The target is an alpha/beta fold superfamily hydrolase from Pseudomonadota, possibly a single domain of it.

Target sequence: MNKPQPHHLVIFSHGKESGPWGGKITRLAEVASTCGCDILSVDYQGMESAEQRITTCLDSIPEISGKLILVGSSMGAYVSIEVSQQVNPAGLFLLAPALGIPGYPNPSPKAVATSISVSHGWHDELIPAQVATNWAREHNATCHLYNDDHRLLNVIDQICVEFRYFLDSLLAV

Starting nanobody, numbered sequentially along its chain: QVQLQESGGGLVQAGGSLRLSCAASGSSISDDAMGWYRQAPGKQREFVAISLISSNLAAGSVKGRFTISRDNAKNTVYLQMNSLEPEDTAVYYCNVYRDNRQYWGQGTQVTVSA

Modelled complex:
């Protein structure tokens, strides 16, 4: 008899001025689904503070039998990094993480995850690419730099390819 | 401004089926993500299913039992619910995601008896 398949979950956290089904999250959620993962896109709209969003994410995580993967964009990436400290996910996949921003509780938050991937644009005018690459180096994260801005919309196809590879690698074992 | 009206709820025995409808008015929904959420008494509203432009996704708890579909000519989205369980009892809300805003219907009650 074959063992039951694990119930893997990907949790998406959107940025400050977006929502749970924006274009990037929609594309990545479709990839996660084709990889056999359950998905949860948390709705943070109306929540202004990073602290409230972190609490909301933690409260949203159900019991699962498989691996947990956190995916976040901009402010949602910051939330995902902070949440990782408490849940130690198998994977942390970050798009244009909101790092080095004055007024955030921790401008350089520590991540806890088995595998970490960062995607960032060379022309990001909100988060300088050097901030993202320094953070990625400090965390032994894979870092992908693209010819794009903070939104990463021109390279979303390439990011989806990398996300598929990221999930396939994590879920193979 | 888009307005949403759910229908098709009711009382059904466990193991039964229902089809919910959500009719949109005020503008076309053909370019929007449209979804279903549900809220049981005393619980938070939870995601059930979403129809994206090119694909459909469902929550793990209803995967294989619930199917979302849409008819753009009728400006309507549907939720086919099969193999209903008492735990599916809730008010079901239709939702449109447009321009980083969410628009909600008034809800339709689904009650699944043992």

All structures here, and all gains or losses of binding, are computed rather than measured.

Relative to the starting design, would S55G be expected to raise or lower binding?

Prediction: Lower it sharply. The binder's Ser55, in CDR2, hydrogen-bonds to and rests against Glu30 on a target helix. Glycine removes the side chain and loosens the backbone, and either may explain why no reliable pose emerges.

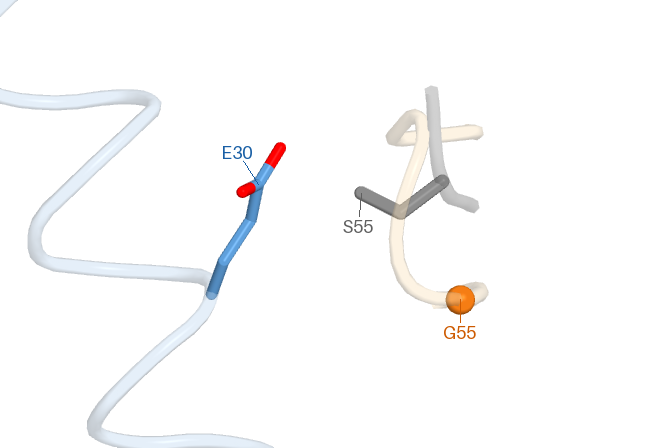
S55G beside the target's Glu30, with the old side chain gray, the new one orange and target residues blue. These views use one predicted model apiece and draw its polar contacts as dashes; a bond that most other predictions lack is treated as absent in the text.

Up, down or flat: predicted binding after S54F, S55T, Y97G and N100P?

Prediction: Down. Phe54 and Thr55 still engage the target's Glu30, but CDR3 gives up much of its contact. Tyr97 lay along the target's Gly19–Gly22 loop, and Asn100 hydrogen-bonded to its Glu17 and Gln45; their replacements only graze the surface. The pose shifts, and the binder's Gln102 loses its hydrogen bonds. CDR3 is the likely cause, though no mutation is isolated.

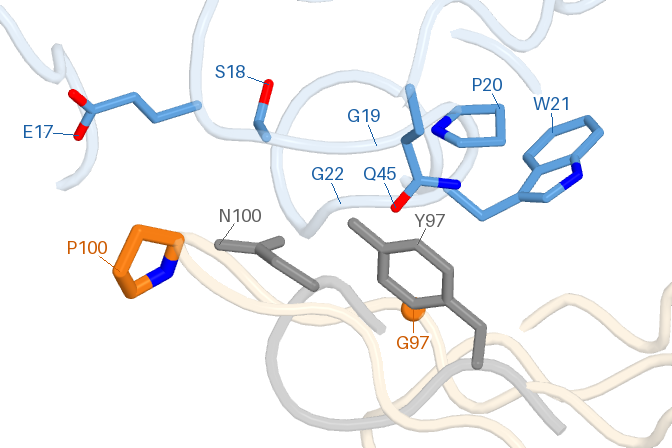
Y97G and N100P with the target's Glu17–Gly22 and Gln45.

Is modelled binding better after I50Y, or not?

Prediction: Not; it is far worse. Ile50, in CDR2, sits against the target's Trp21. With tyrosine the complex cannot be modelled reliably, perhaps because the larger ring is hard to accommodate here.

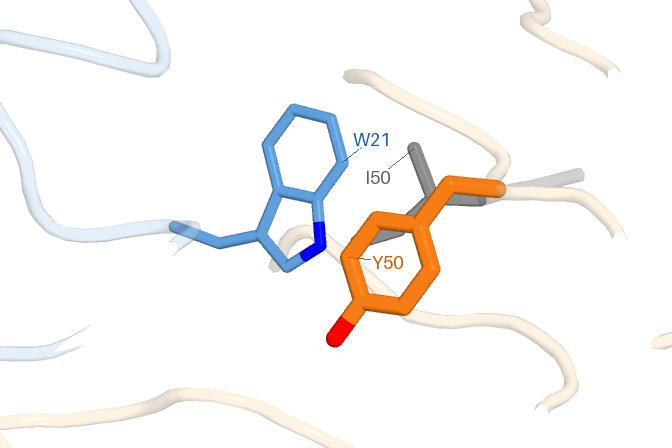
I50Y beside the target's Trp21.

Is the variant with L52P, S55T, Y97R and Q102K expected to hold the target more tightly?

Prediction: Seemingly not; its grip loosens greatly. The mutations replace CDR2 residues touching the target's Thr26 and Glu30, the ring covering its Gly19–Gly22 loop, and an amide bonded to its Asp43 and Gln45. No dependable pose remains, and the blame cannot be divided.

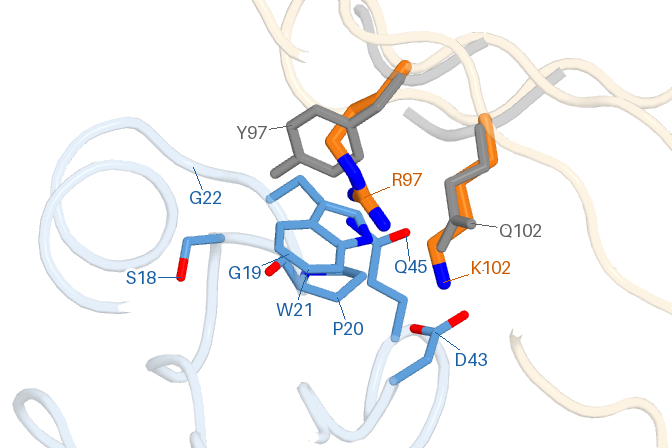
Y97R and Q102K, laid onto the earlier pose, with the target's Ser18–Gly22, Asp43 and Gln45.

Could you tell me whether L57V improves the predicted affinity?

Prediction: No, affinity drops. Leu57, in CDR2, spans the target's Trp21, Ala29 and Ile39, while the shorter valine reaches only Ile39. The binder's Tyr97 also slips off the target's Pro20. In this design, the lost nonpolar contact seems to outweigh a new backbone hydrogen bond from Ser54 to the target's Glu30.

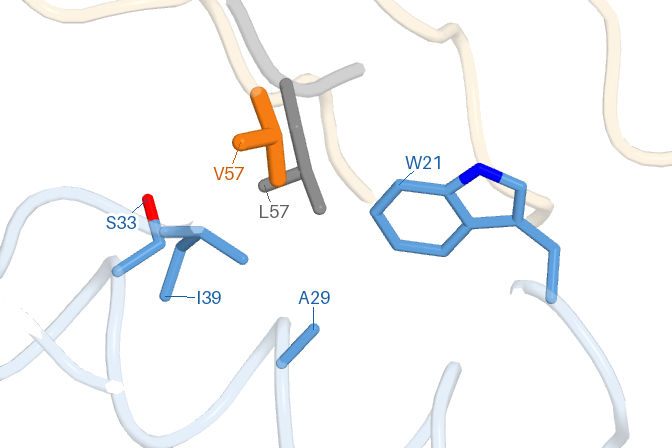
L57V with the target's Trp21, Ala29, Ser33 and Ile39.

Would Q102N be expected to raise or lower binding?

Prediction: Lower it considerably, most likely. Gln102, in CDR3, hydrogen-bonds to the target's Asp43 and Gln45, and asparagine keeps only the Asp43 bond. It offers the same amide on a chain one carbon shorter, so reach probably matters.

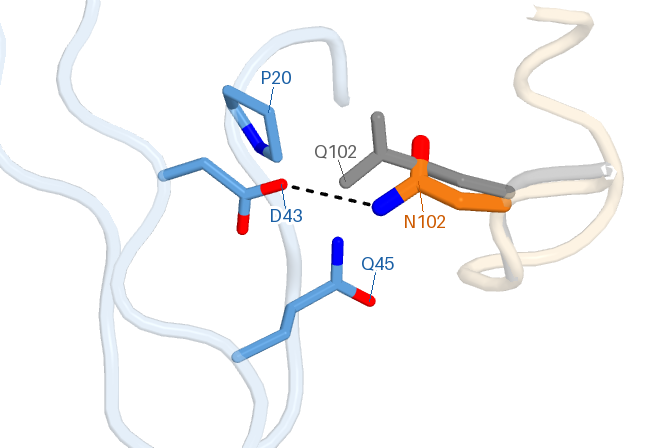
Q102N with the target's Pro20, Asp43 and Gln45.

Up, down or flat: computed binding after A33P?

Prediction: Up. Ala33, in CDR1, has no lasting contact with the target, whereas proline settles against the target's Trp21. Proline rings stack well on aromatic ones, and this one may also stiffen the loop. The variant becomes the best design so far.

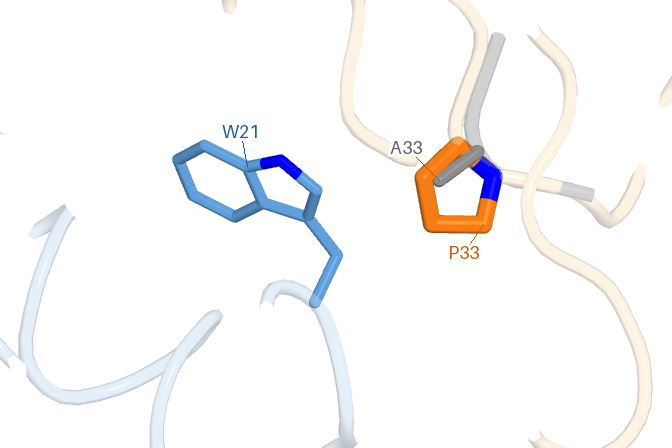
A33P beside the target's Trp21.

Is predicted binding better after D31G, S55L, L57I and Q102N, or not?

Prediction: Not; it is much worse. Position 31 stays out of contact. Leu55 touches the target's Glu30 without serine's hydrogen bond, and Ile57 trades the target's Trp21 for Ser33. Asn102 loses the target's Gln45 and also Pro20, which Gln102 touches in the best design so far. Having been costly alone, Q102N is the chief suspect.

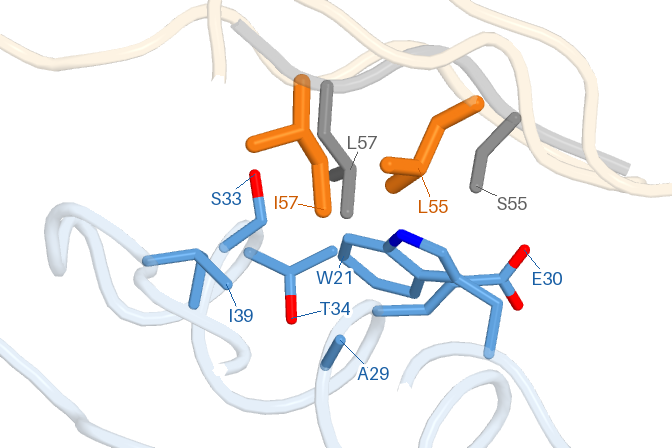
L57I and S55L with the target's Trp21, Ala29, Glu30, Ser33, Thr34 and Ile39.

With Pro33 in place, is the L57V variant expected to hold on more tightly?

Prediction: Seemingly not; its grip stays similar. Valine again gives up the target's Trp21 and Ala29 and keeps Ile39. Perhaps the binder's Pro33 now covers Trp21 well enough to compensate. Leu57 stays.

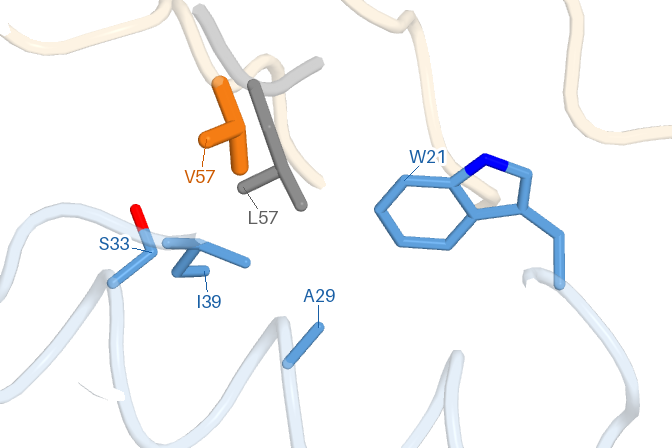
L57V with the target's Trp21, Ala29, Ser33 and Ile39.

Do I50Y, S54H, S55N and R101Y together improve the modelled affinity?

Prediction: No, affinity drops. Tyr50 does fit against the target's Trp21 here, and position 101 remains out of contact. His54 and Asn55 both touch the target's Glu30, but backbone hydrogen bonds from positions 53 and 54 replace those of the serine side chains. The binder's Asn100 also leaves the target's Ser18. I50Y may contribute, given its earlier result.

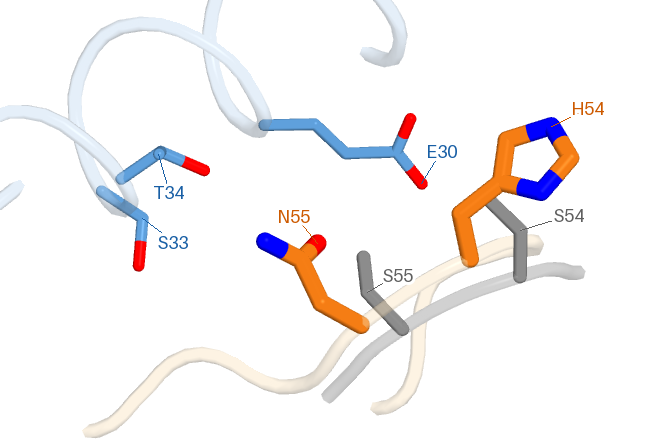
S55N and S54H with the target's Glu30, Ser33 and Thr34.

Relative to the best design so far, which carries Pro33, would Q102N be expected to raise or lower binding?

Prediction: Lower it steeply, most likely. Asparagine keeps the hydrogen bonds to both Asp43 and Gln45 of the target but loses contact with its Pro20. Making those bonds is apparently not enough; glutamine's extra length may allow better geometry and packing.

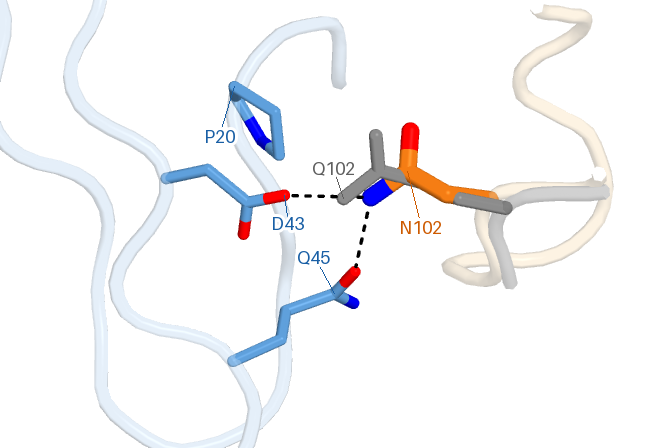
Q102N with the target's Pro20, Asp43 and Gln45.

Up, down or flat: predicted binding after L52R?

Prediction: Far down. Leu52, in CDR2, nestles against the target's Trp21, Thr26 and Glu30. Arginine might seem a natural partner for the glutamate, yet it yields no trustworthy pose. The spot probably suits a compact nonpolar side chain.

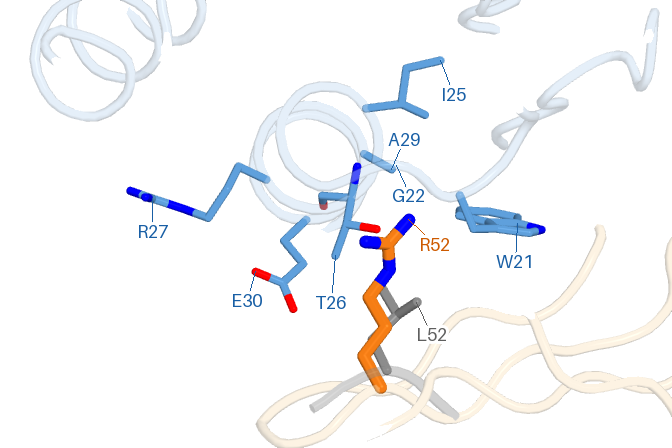
L52R, laid onto the earlier pose, near the target's Trp21, Thr26, Arg27 and Glu30.

Is computed binding better after S55F, or not?

Prediction: Not better; about unchanged. Phenylalanine gives up the hydrogen bond to the target's Glu30 but lies against both Glu30 and Ala29, while the binder's Leu52 loses touch with Glu30. Packing can apparently stand in for that bond, an option glycine lacks. Ser55 stays.

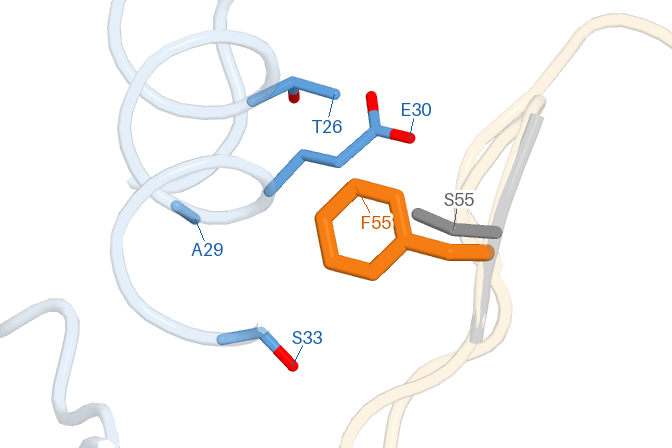
S55F with the target's Thr26, Ala29, Glu30 and Ser33.

Is the I53K variant expected to hold the target more tightly?

Prediction: Seemingly yes. Neither isoleucine nor lysine at this CDR2 position touches the target steadily, so contacts do not explain the gain. Lys53 joins Pro33 in the best design so far.

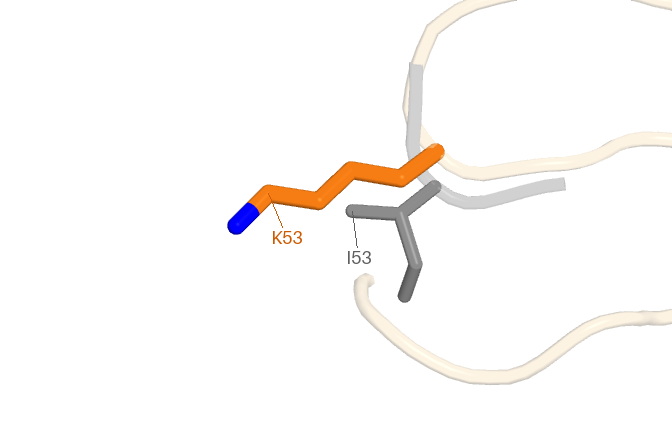
I53K, with no target residue close enough to be drawn.

Could you tell me whether Q102N improves predicted affinity once Lys53 is present?

Prediction: No, affinity drops. Asparagine again bonds to the target's Asp43 and Gln45 while losing its Pro20. The penalty is smaller here, but it still points to a preference for the longer amide.

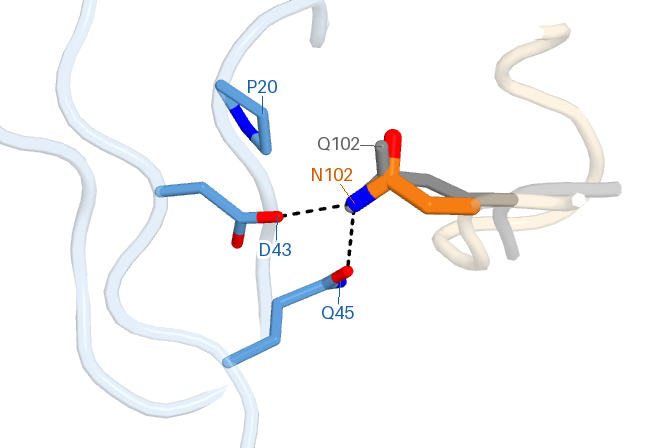
Q102N with the target's Pro20, Asp43 and Gln45.

Would L52Y be expected to raise or lower binding?

Prediction: Lower it drastically. Leucine rests on the target's Thr26 and Glu30, and tyrosine, like arginine, leaves no credible pose. Both are larger and more polar than leucine, which suggests a snug space against the helix.

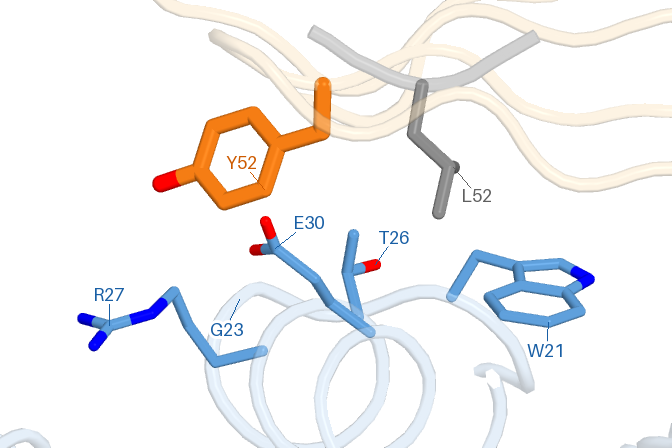
L52Y near the target's Trp21, Thr26, Arg27 and Glu30.

Up, down or flat: modelled binding after M34A, S54H, S55Q and A58P?

Prediction: Up. Gln55 reaches farther along the target's helix than serine, hydrogen-bonding to Ser33 and Thr34 as well as Glu30. His54 leans on that glutamate and bonds to it through its own backbone. Positions 34 and 58 make no steady contact before or after. The binder's Phe47 gains contact with the target's Ile39, while Leu57 leaves its Trp21. Gln55 is a plausible source of the gain, but no variant isolates it. All four mutations are kept.

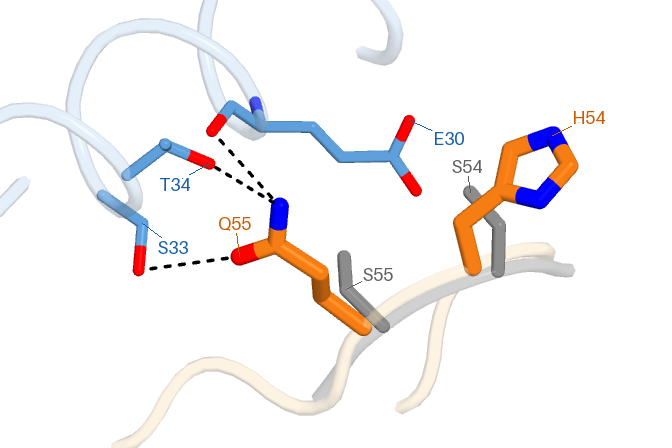
S55Q and S54H with the target's Glu30, Ser33 and Thr34.

This variant is the best overall. It carries A33P, M34A, I53K, S54H, S55Q and A58P, has a confidently modelled interface, and is predicted to bind far better than the starting design.

Final sequence: QVQLQESGGGLVQAGGSLRLSCAASGSSISDDPAGWYRQAPGKQREFVAISLKHQNLPAGSVKGRFTISRDNAKNTVYLQMNSLEPEDTAVYYCNVYRDNRQYWGQGTQVTVSA

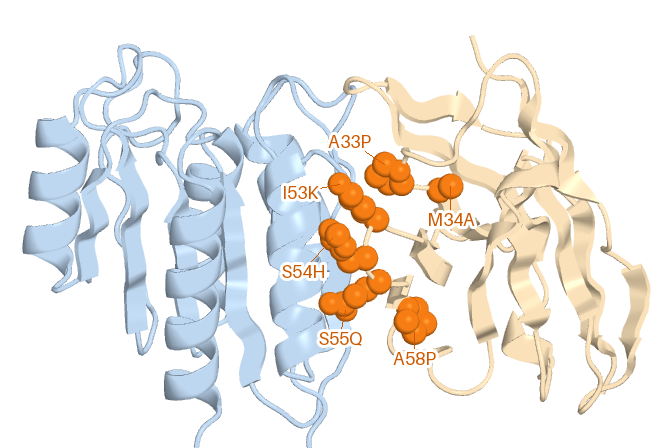
The final complex, with the target pale blue, the binder pale orange and side chains that differ from the start as orange spheres.

The predictions favor a binder that surrounds the target's Trp21 with Pro33, Phe47, Ile50 and Tyr97, while Tyr37 hydrogen-bonds to it. Along the target's helix, they favor leucine at binder position 52 and a side chain at 55 that packs or hydrogen-bonds, with His54 and Gln55 the best combination seen. Leu57 covers the target's Ala29 and Ile39, and lysine at 53 helps for reasons the contacts leave open.

On the target's loops, the favored design keeps Tyr97's ring over Gly19–Gly22, Asn100 bonded to Glu17 and Gln45, and a full-length glutamine at 102 reaching Pro20, Asp43 and Gln45. The framework's Lys63, never varied, forms a salt bridge with the target's Asp38. The predictions argue against glycine at 55, tyrosine at 50, arginine or tyrosine at 52, asparagine at 102, and replacing several CDR3 contact residues at once.